Nanobody design against S-adenosylmethionine decarboxylase proenzyme

A single aspartate stands out in this site on the Bacillales S-adenosylmethionine decarboxylase proenzyme, as the only acidic residue in a patch with several lysines. It sits on a helix that runs on through a short loop into a strand. The binder is a nanobody (VHH) of 112 residues. All structures and outcomes here are model predictions, untested by experiment.

Target sequence: MDLKNLALGRHVLIEYYGCTTEIIENNGLIEQYMREAADHAGARVVESVFHHFNPYGVSGAVIIAESHLTIHTWPEYDFASVDVYTCGDEVDPSKAADYLSVKLQAKKTELMEIPRGIAGKIKQFANQRDNKKPEKIEMEKSEG

Starting nanobody: EVQLVESGGGLVQAGGSLRLSCVASGIDVSESQLAWYRQPPGNERDWVATILKEYTAYADSVKGRFTVSRDNAKNTLYLQMNSLEPEDTATYYCWDQENDIWGQGTLVTVSS

Structure prediction before any mutation:
């Protein structure tokens, strides 16, 4: 694309079915693997927070310079749900998804990617404010 | 249709090495998540190793001794087994995650 990016970010949603129970109930392993997944995607990890729920599951987030990754696990169903939200061209969320598929020992992995921050819509509604034309860089016609 | 055919099993003395092969058809091993499992006599099937693209993982019991790899031109998955122990005796299977297809297995017997 030329100067206009179709979207500000890529949001990859991943379903991991048939994961190894002992892995996805383990708060320390999940935090480790999520931070490593961010590294494999080429992202820079800033911090992370992970919580083990009683009786089931781990929920956590890894903040990266380029946005974040999150996870929630259901050991009772051998299932984990992950999202990888990134911006910029140098971070590849699919690498995080592939890494986790291996490390969680998923028997089935399903992936959907959603563009976030659609440039045309952002620009369209930004023009509804009473402001002076910020300037400037080239501005695209809304709805174009 | 997806088919997986293992070979390379046999009798080997403890400390020895074997390389198992799994020839695939109906899938592209370069893009597939594939794994090795083993079933010791009288026991359940245990995970051994997994590969997807550049990523690998191993069971603790085989780390440092076994290496999973593939030859994309031959559409073949390998398991290099070194420093074999009698506890490695099992039928070894390859598995394709996407299609949930197993090979028929190849028997490895490690004698003392």
């Amino acid at each position: 694309m030329d100067l206009k990016n179709l979207a500000l970010g890529r949001h990859v949603l991943i379903e991991y079915y048939g994961c190894t129970t002992e892995i996805i109930e383990n708060n320390g392993l999940i935090e480790q693997y999520m931070r490593e997944a961010a590294d494999h995607a080429g992202a820079r990890v800033v911090e992370s927070v992970f919580h083990h729920f009683n009786p089931y599951g781990v929920s956590g987030a890894v903040i990266i310079a380029e946005s974040h990754l999150t996870i929630h696990t259901w050991p009772e169903y051998d299932f984990a749900s992950v999202d990888v939200y990134t911006c910029g061209d140098e971070v590849d969320p699919s690498k995080a998804a592939d890494y986790l598929s291996v490390k969680l020992q998923a028997k089935k992995t399903e992936l959907m990617e959603i563009p976030r921050g659609i440039a045309g819509k952002i620009k369209q509604f930004a023009n509804q404010r009473d402001n002076k034309k910020p300037e400037k860089i080239e501005m695209e016609k809304s709805e174009g | 249709e997806v088919q997986l055919v293992e070979s390379g099993g046999g009798l080997v003395q403890a400390g020895g090495s074997l390389r198992l092969s799994c020839v695939a058809s109906g899938i592209d091993v370069s893009e597939s998540q594939l794994a090795w499992y083993r079933q010791p006599p009288g026991n359940e099937r245990d995970w051994v190793a997994t590969i997807l693209k550049e990523y690998t993982a191993y069971a603790d019991s085989v780390k440092g001794r076994f290496t999973v790899s593939r030859d994309n031109a031959k559409n073949t998955l390998y398991l290099q087994m070194n420093s074999l122990e009698p506890e490695d005796t099992a039928t070894y299977y390859c598995w394709d995650q996407e299609n949930d297809i197993w090979g028929q297995g190849t028997l490895v017997t490690v004698s003392s």

Residues are numbered sequentially along each chain, not by an antibody scheme. At the start, the binder's CDR2 lies against the target helix: T50, L52 and Y55 touch target V102, and K53 pairs with the aspartate, target D98. Binder Q33 in CDR1 hydrogen-bonds to target S101 and A106, and framework W47 rests on target Q105. CDR3 reaches target K107 and K108 in the strand through W95, Q97 and E98. Each round makes one replacement in the working design, the best nanobody so far.

Round 1. The predicted effect of A57G on binding is strongly negative. Binder A57, in CDR2, only grazes target V102 and K103, yet with glycine the model finds no reliable placement for the nanobody. So slight a contact hardly explains so large a loss. Glycine may give the backbone too much freedom to hold CDR2 in shape. The alanine stays.

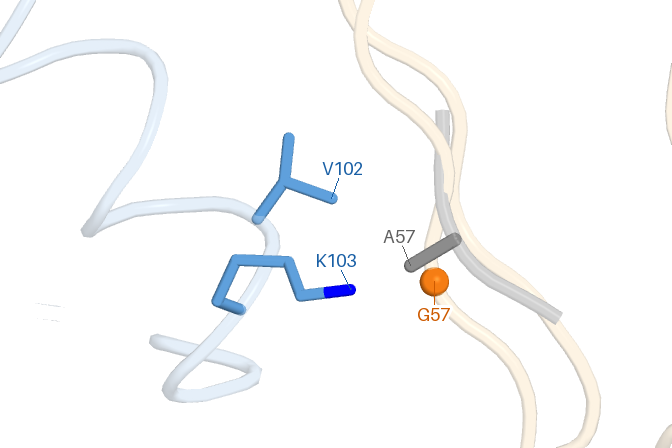
A57G near target V102 and K103, with the old side chain in gray, the new one in orange and target residues in blue. Dashes in these pictures mark polar contacts in a single prediction; the text follows the consensus of the predictions, so the two can differ.

Round 2. Against the target, the E98W form is predicted to perform far worse than the working design. Binder E98, in CDR3, makes a salt bridge with target K108, and the tryptophan variant has no dependable docked structure. Loss of the charge pair, the bulk of the indole ring, or both could be responsible. The replacement is dropped.

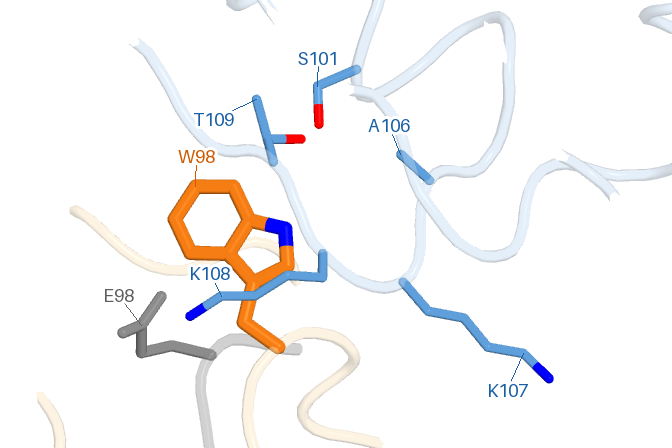
E98W with target S101, A106, K107, K108 and T109.

Round 3. Swapped into the working design, A57D greatly boosts predicted binding. Where the binder's alanine only brushes the helix, aspartate packs against target K103 and forms a salt bridge with it. A short acidic side chain appears well placed to meet this lysine, turning a marginal contact into a specific one. A57D is carried forward.

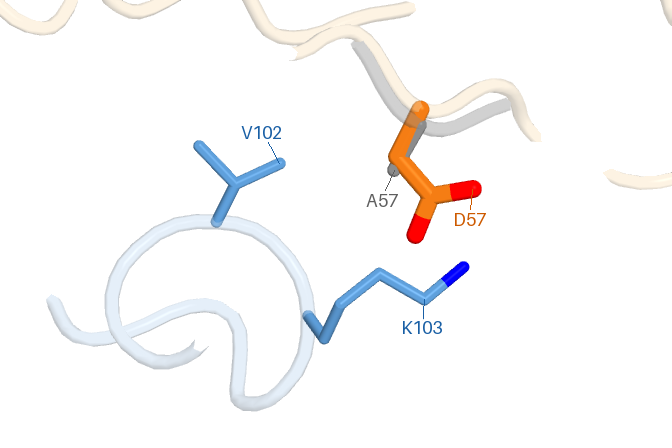
A57D with target V102 and K103.

Round 4. In the Y55W variant, the modelled bond with the target is weaker than in the working design. Binder Y55, in CDR2, lies against target H40, D98, Y99 and V102, all helical residues. Tryptophan keeps the first three and loses V102, while binder E54 gains a salt bridge to target K95. The double ring may be too large to settle well here, a cost the new charge pair does not seem to repay. Tyrosine is retained.

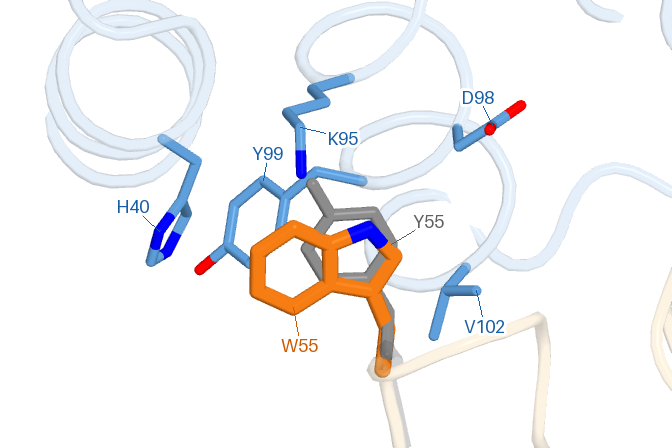
Y55W with target H40, K95, D98, Y99 and V102.

Round 5. The computed effect of Y55F on binding is positive. Like the binder's tyrosine, phenylalanine packs on target H40, D98 and Y99, but it trades V102 for K95, and binder E54 again pairs with target K95. Tryptophan also brings that salt bridge and also loses V102, so neither change explains the difference between them. A compact ring without a polar group probably fits this spot better. Y55F joins A57D in the working design.

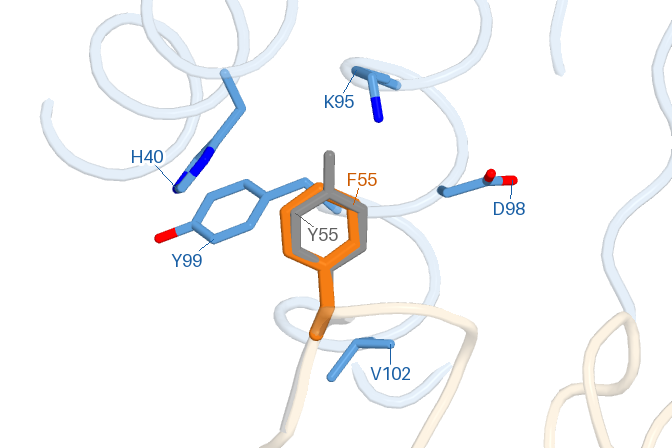
Y55F with target H40, K95, D98, Y99 and V102.

Round 6. The Q97K form is expected to perform on a par with the working design. Binder Q97, in CDR3, now hydrogen-bonds to target S101, T109 and the backbone of A106, and lies along K107 and K108. Lysine preserves all of this and adds packing on A106. Both side chains are long and can donate hydrogen bonds, which may matter more here than a positive charge near the target's lysines. With no clear gain, glutamine stays.

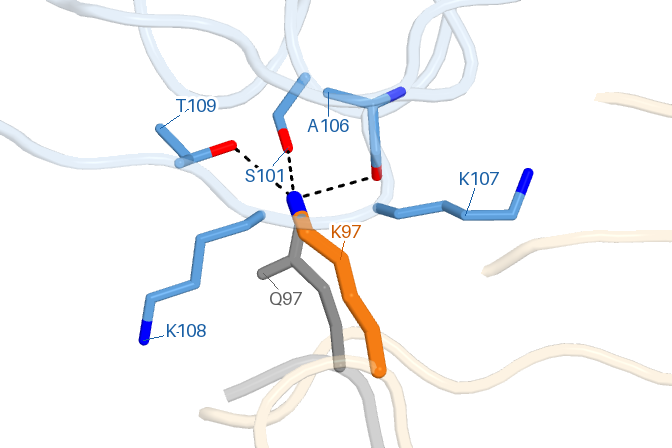
Q97K with target S101, A106, K107, K108 and T109.

Round 7. Introducing L52N severely impairs predicted binding. Binder L52, in CDR2, packs on target D98 and V102. Asparagine still touches V102 and hydrogen-bonds to the D98 backbone, and binder D57 picks up contact with V102. However, three other links disappear: the hydrogen bond from binder Q33 to the target S101 backbone, and the salt bridges from binder K53 and E54 to target D98 and K95. The leucine seems to act as a hydrophobic seat that keeps other contacts aligned, and it is kept.

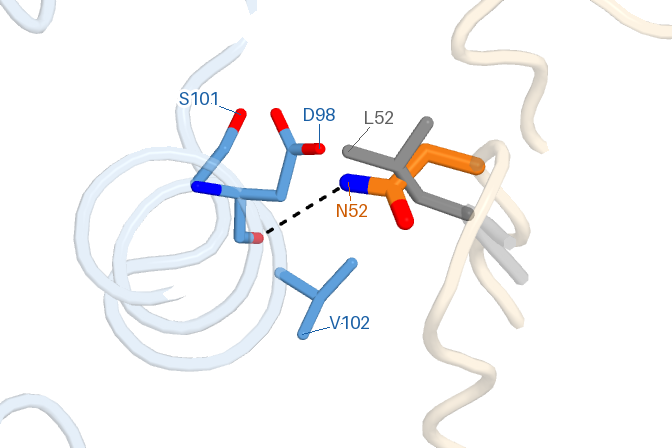
L52N with target D98, S101 and V102.

Round 8. With L52E, the computed bond with the target is far weaker than in the working design. The binder leucine's packing on target D98 and V102 gives way to a complex that cannot be modelled with confidence. A carboxylate here would probably be repelled by D98 and be costly to shield from water against the valine. L52E is set aside.

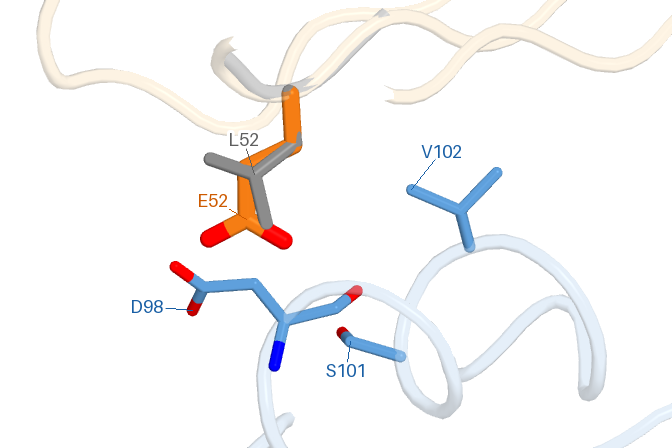
L52E laid onto the working design's pose, with target D98, S101 and V102.

Round 9. The modelled effect of Q97E on binding is strongly negative. Binder residue 97 loses its hydrogen bonds to target S101, T109 and the A106 backbone, keeping only its packing on K107. Binder Q33 gains a hydrogen bond to the A106 backbone, apparently too little to compensate. Glutamate has nearly the shape of glutamine but, when charged, cannot donate hydrogen bonds, which would explain why lysine is tolerated and glutamate is not. No salt bridge forms with the nearby target lysines, and Q97 remains.

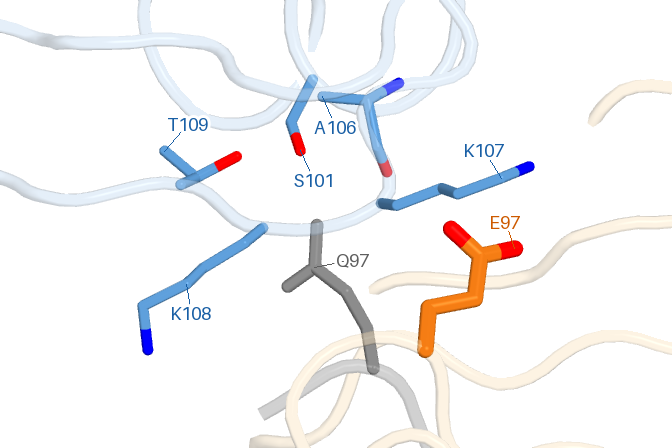
Q97E with target S101, A106, K107, K108 and T109.

Round 10. Against the target, the L52F form is predicted to do about as well as the working design. Phenylalanine covers target D98 and V102 just as the binder's leucine does. The position appears to need a nonpolar side chain and to have room for a ring, though the extra size brings no evident benefit. Leucine is retained.

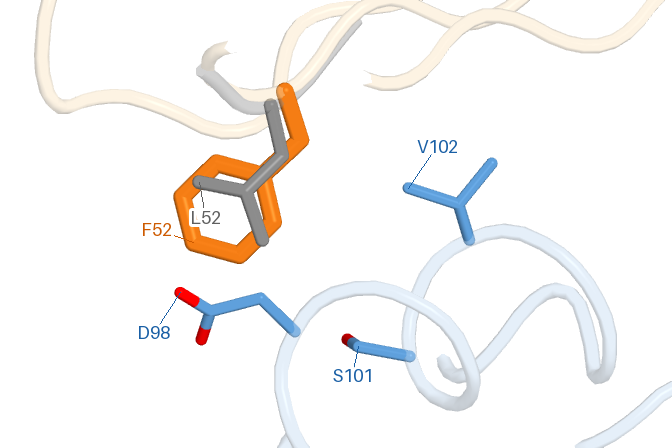
L52F with target D98, S101 and V102.

Round 11. Swapped into the working design, L52K impairs computed binding. The binder's lysine still packs on target D98 and forms a salt bridge with it, but gives up leucine's contact with V102. A complementary charge may be why the loss is milder than with asparagine or glutamate. Even so, hydrophobic cover of the valine seems worth more than a further charge pair with D98, and L52K is not adopted.

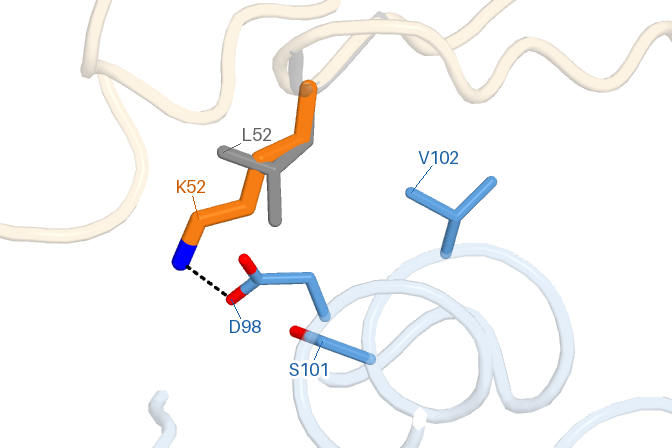
L52K with target D98, S101 and V102.

Round 12. In the K53Y variant, the expected bond with the target is weaker than in the working design. Binder K53, in CDR2, forms a salt bridge with target D98, whereas tyrosine merely rests against it. A neutral ring is probably a poor substitute for a positive partner to this aspartate. The lysine stays.

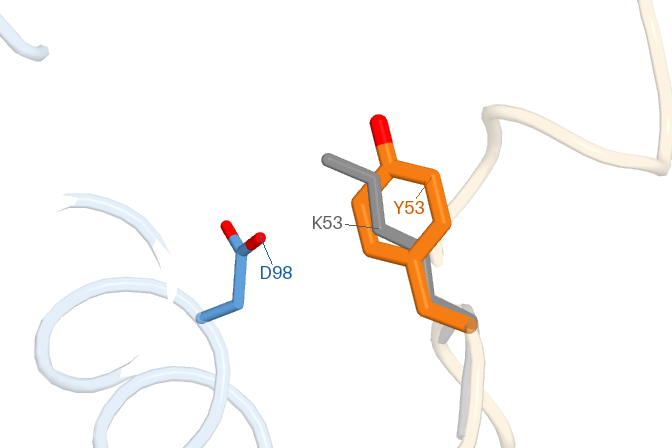
K53Y with target D98.

Round 13. The predicted effect of D57N on binding is negative. Binder D57 packs on and pairs with target K103. Asparagine leaves that lysine and instead touches target V102, hydrogen-bonding to its backbone. Binder F55 also gains contact with V102, while binder Q33 loses its hydrogen bond to the target S101 backbone. Since asparagine is about the size of aspartate, the comparison points to charge as the main asset at this position. D57 is kept.

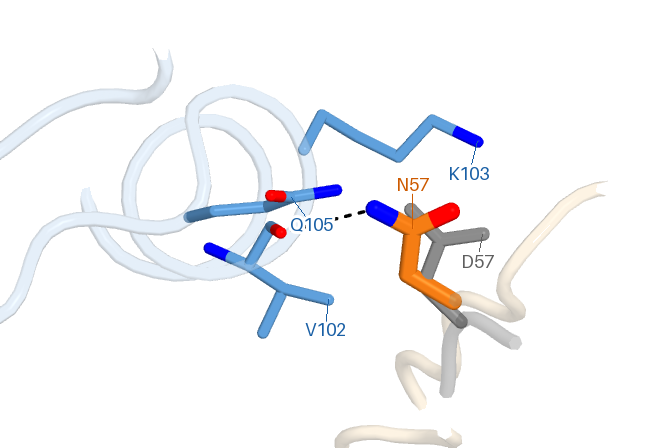
D57N with target V102, K103 and Q105.

Round 14. The F55L form is modelled as performing roughly level with the working design. Leucine keeps the binder phenylalanine's packing on target H40, D98 and Y99, and exchanges K95 for V102. Binder E54 gives up its salt bridge with target K95 to pack on and hydrogen-bond with target H40. An aromatic ring thus seems optional, and a medium-sized nonpolar group sufficient. Phenylalanine remains in place.

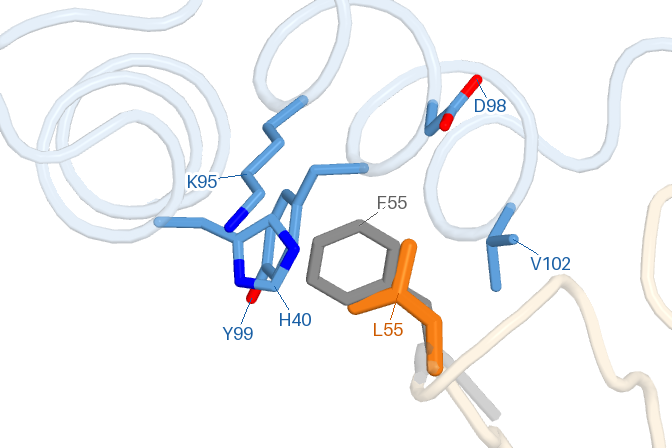
F55L with target H40, K95, D98, Y99 and V102.

Round 15. Introducing D100N leaves predicted binding essentially unchanged. Binder residue 100, in CDR3, makes no lasting contact with the target as either aspartate or asparagine. The same loss of charge that is costly at binder position 57 seems to matter little without a partner. The replacement is not taken up.

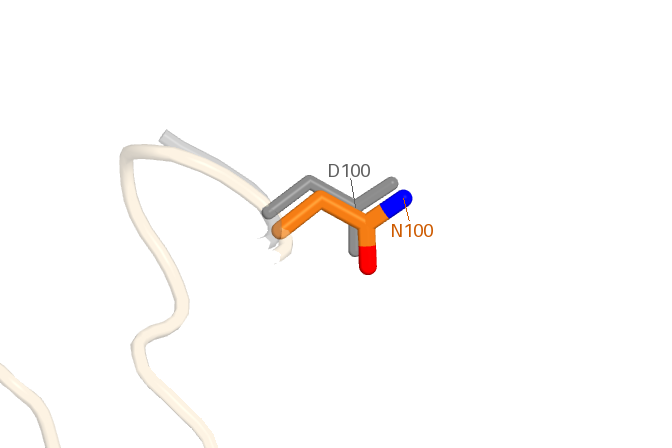
D100N, with no target residue close enough to be drawn.

The best design overall is Y55F+A57D. It has a confidently modelled interface and is predicted to bind far better than the starting nanobody.

Final nanobody: EVQLVESGGGLVQAGGSLRLSCVASGIDVSESQLAWYRQPPGNERDWVATILKEFTDYADSVKGRFTVSRDNAKNTLYLQMNSLEPEDTATYYCWDQENDIWGQGTLVTVSS

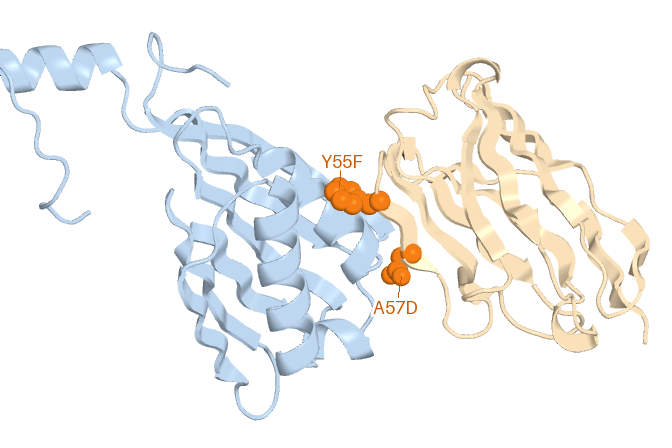
The whole final complex, with the target in pale blue, the binder in pale orange and the side chains that differ from the start as orange spheres.

For this target, the predictions favor a CDR2 that sets nonpolar side chains on the helix and matches the charges around them. Binder position 52 does best with leucine or phenylalanine over target D98 and V102, and position 55 with phenylalanine or leucine against target H40, D98 and Y99. The favored charges are lysine at binder 53 for target D98 and aspartate at binder 57 for target K103. Binder E54 also pairs with target K95, though that bridge appears dispensable. In CDR3, position 97 suits a long hydrogen-bond donor, glutamine or lysine, for target S101, A106 and T109. Binder Q33, W47, T50 and W95 complete the interface but are not varied here.

The predictions disfavor polar or charged residues at binder position 52, tyrosine at 53, tryptophan at 55, glycine at 57 and glutamate at 97, and they prefer aspartate to its neutral amide at 57. Tryptophan at binder 98 is also disfavored, even though the E98 salt bridge is not among the final contacts. Despite the site's many lysines, added negative charge is favored only where it meets one directly without displacing hydrophobic packing or a hydrogen-bond donor.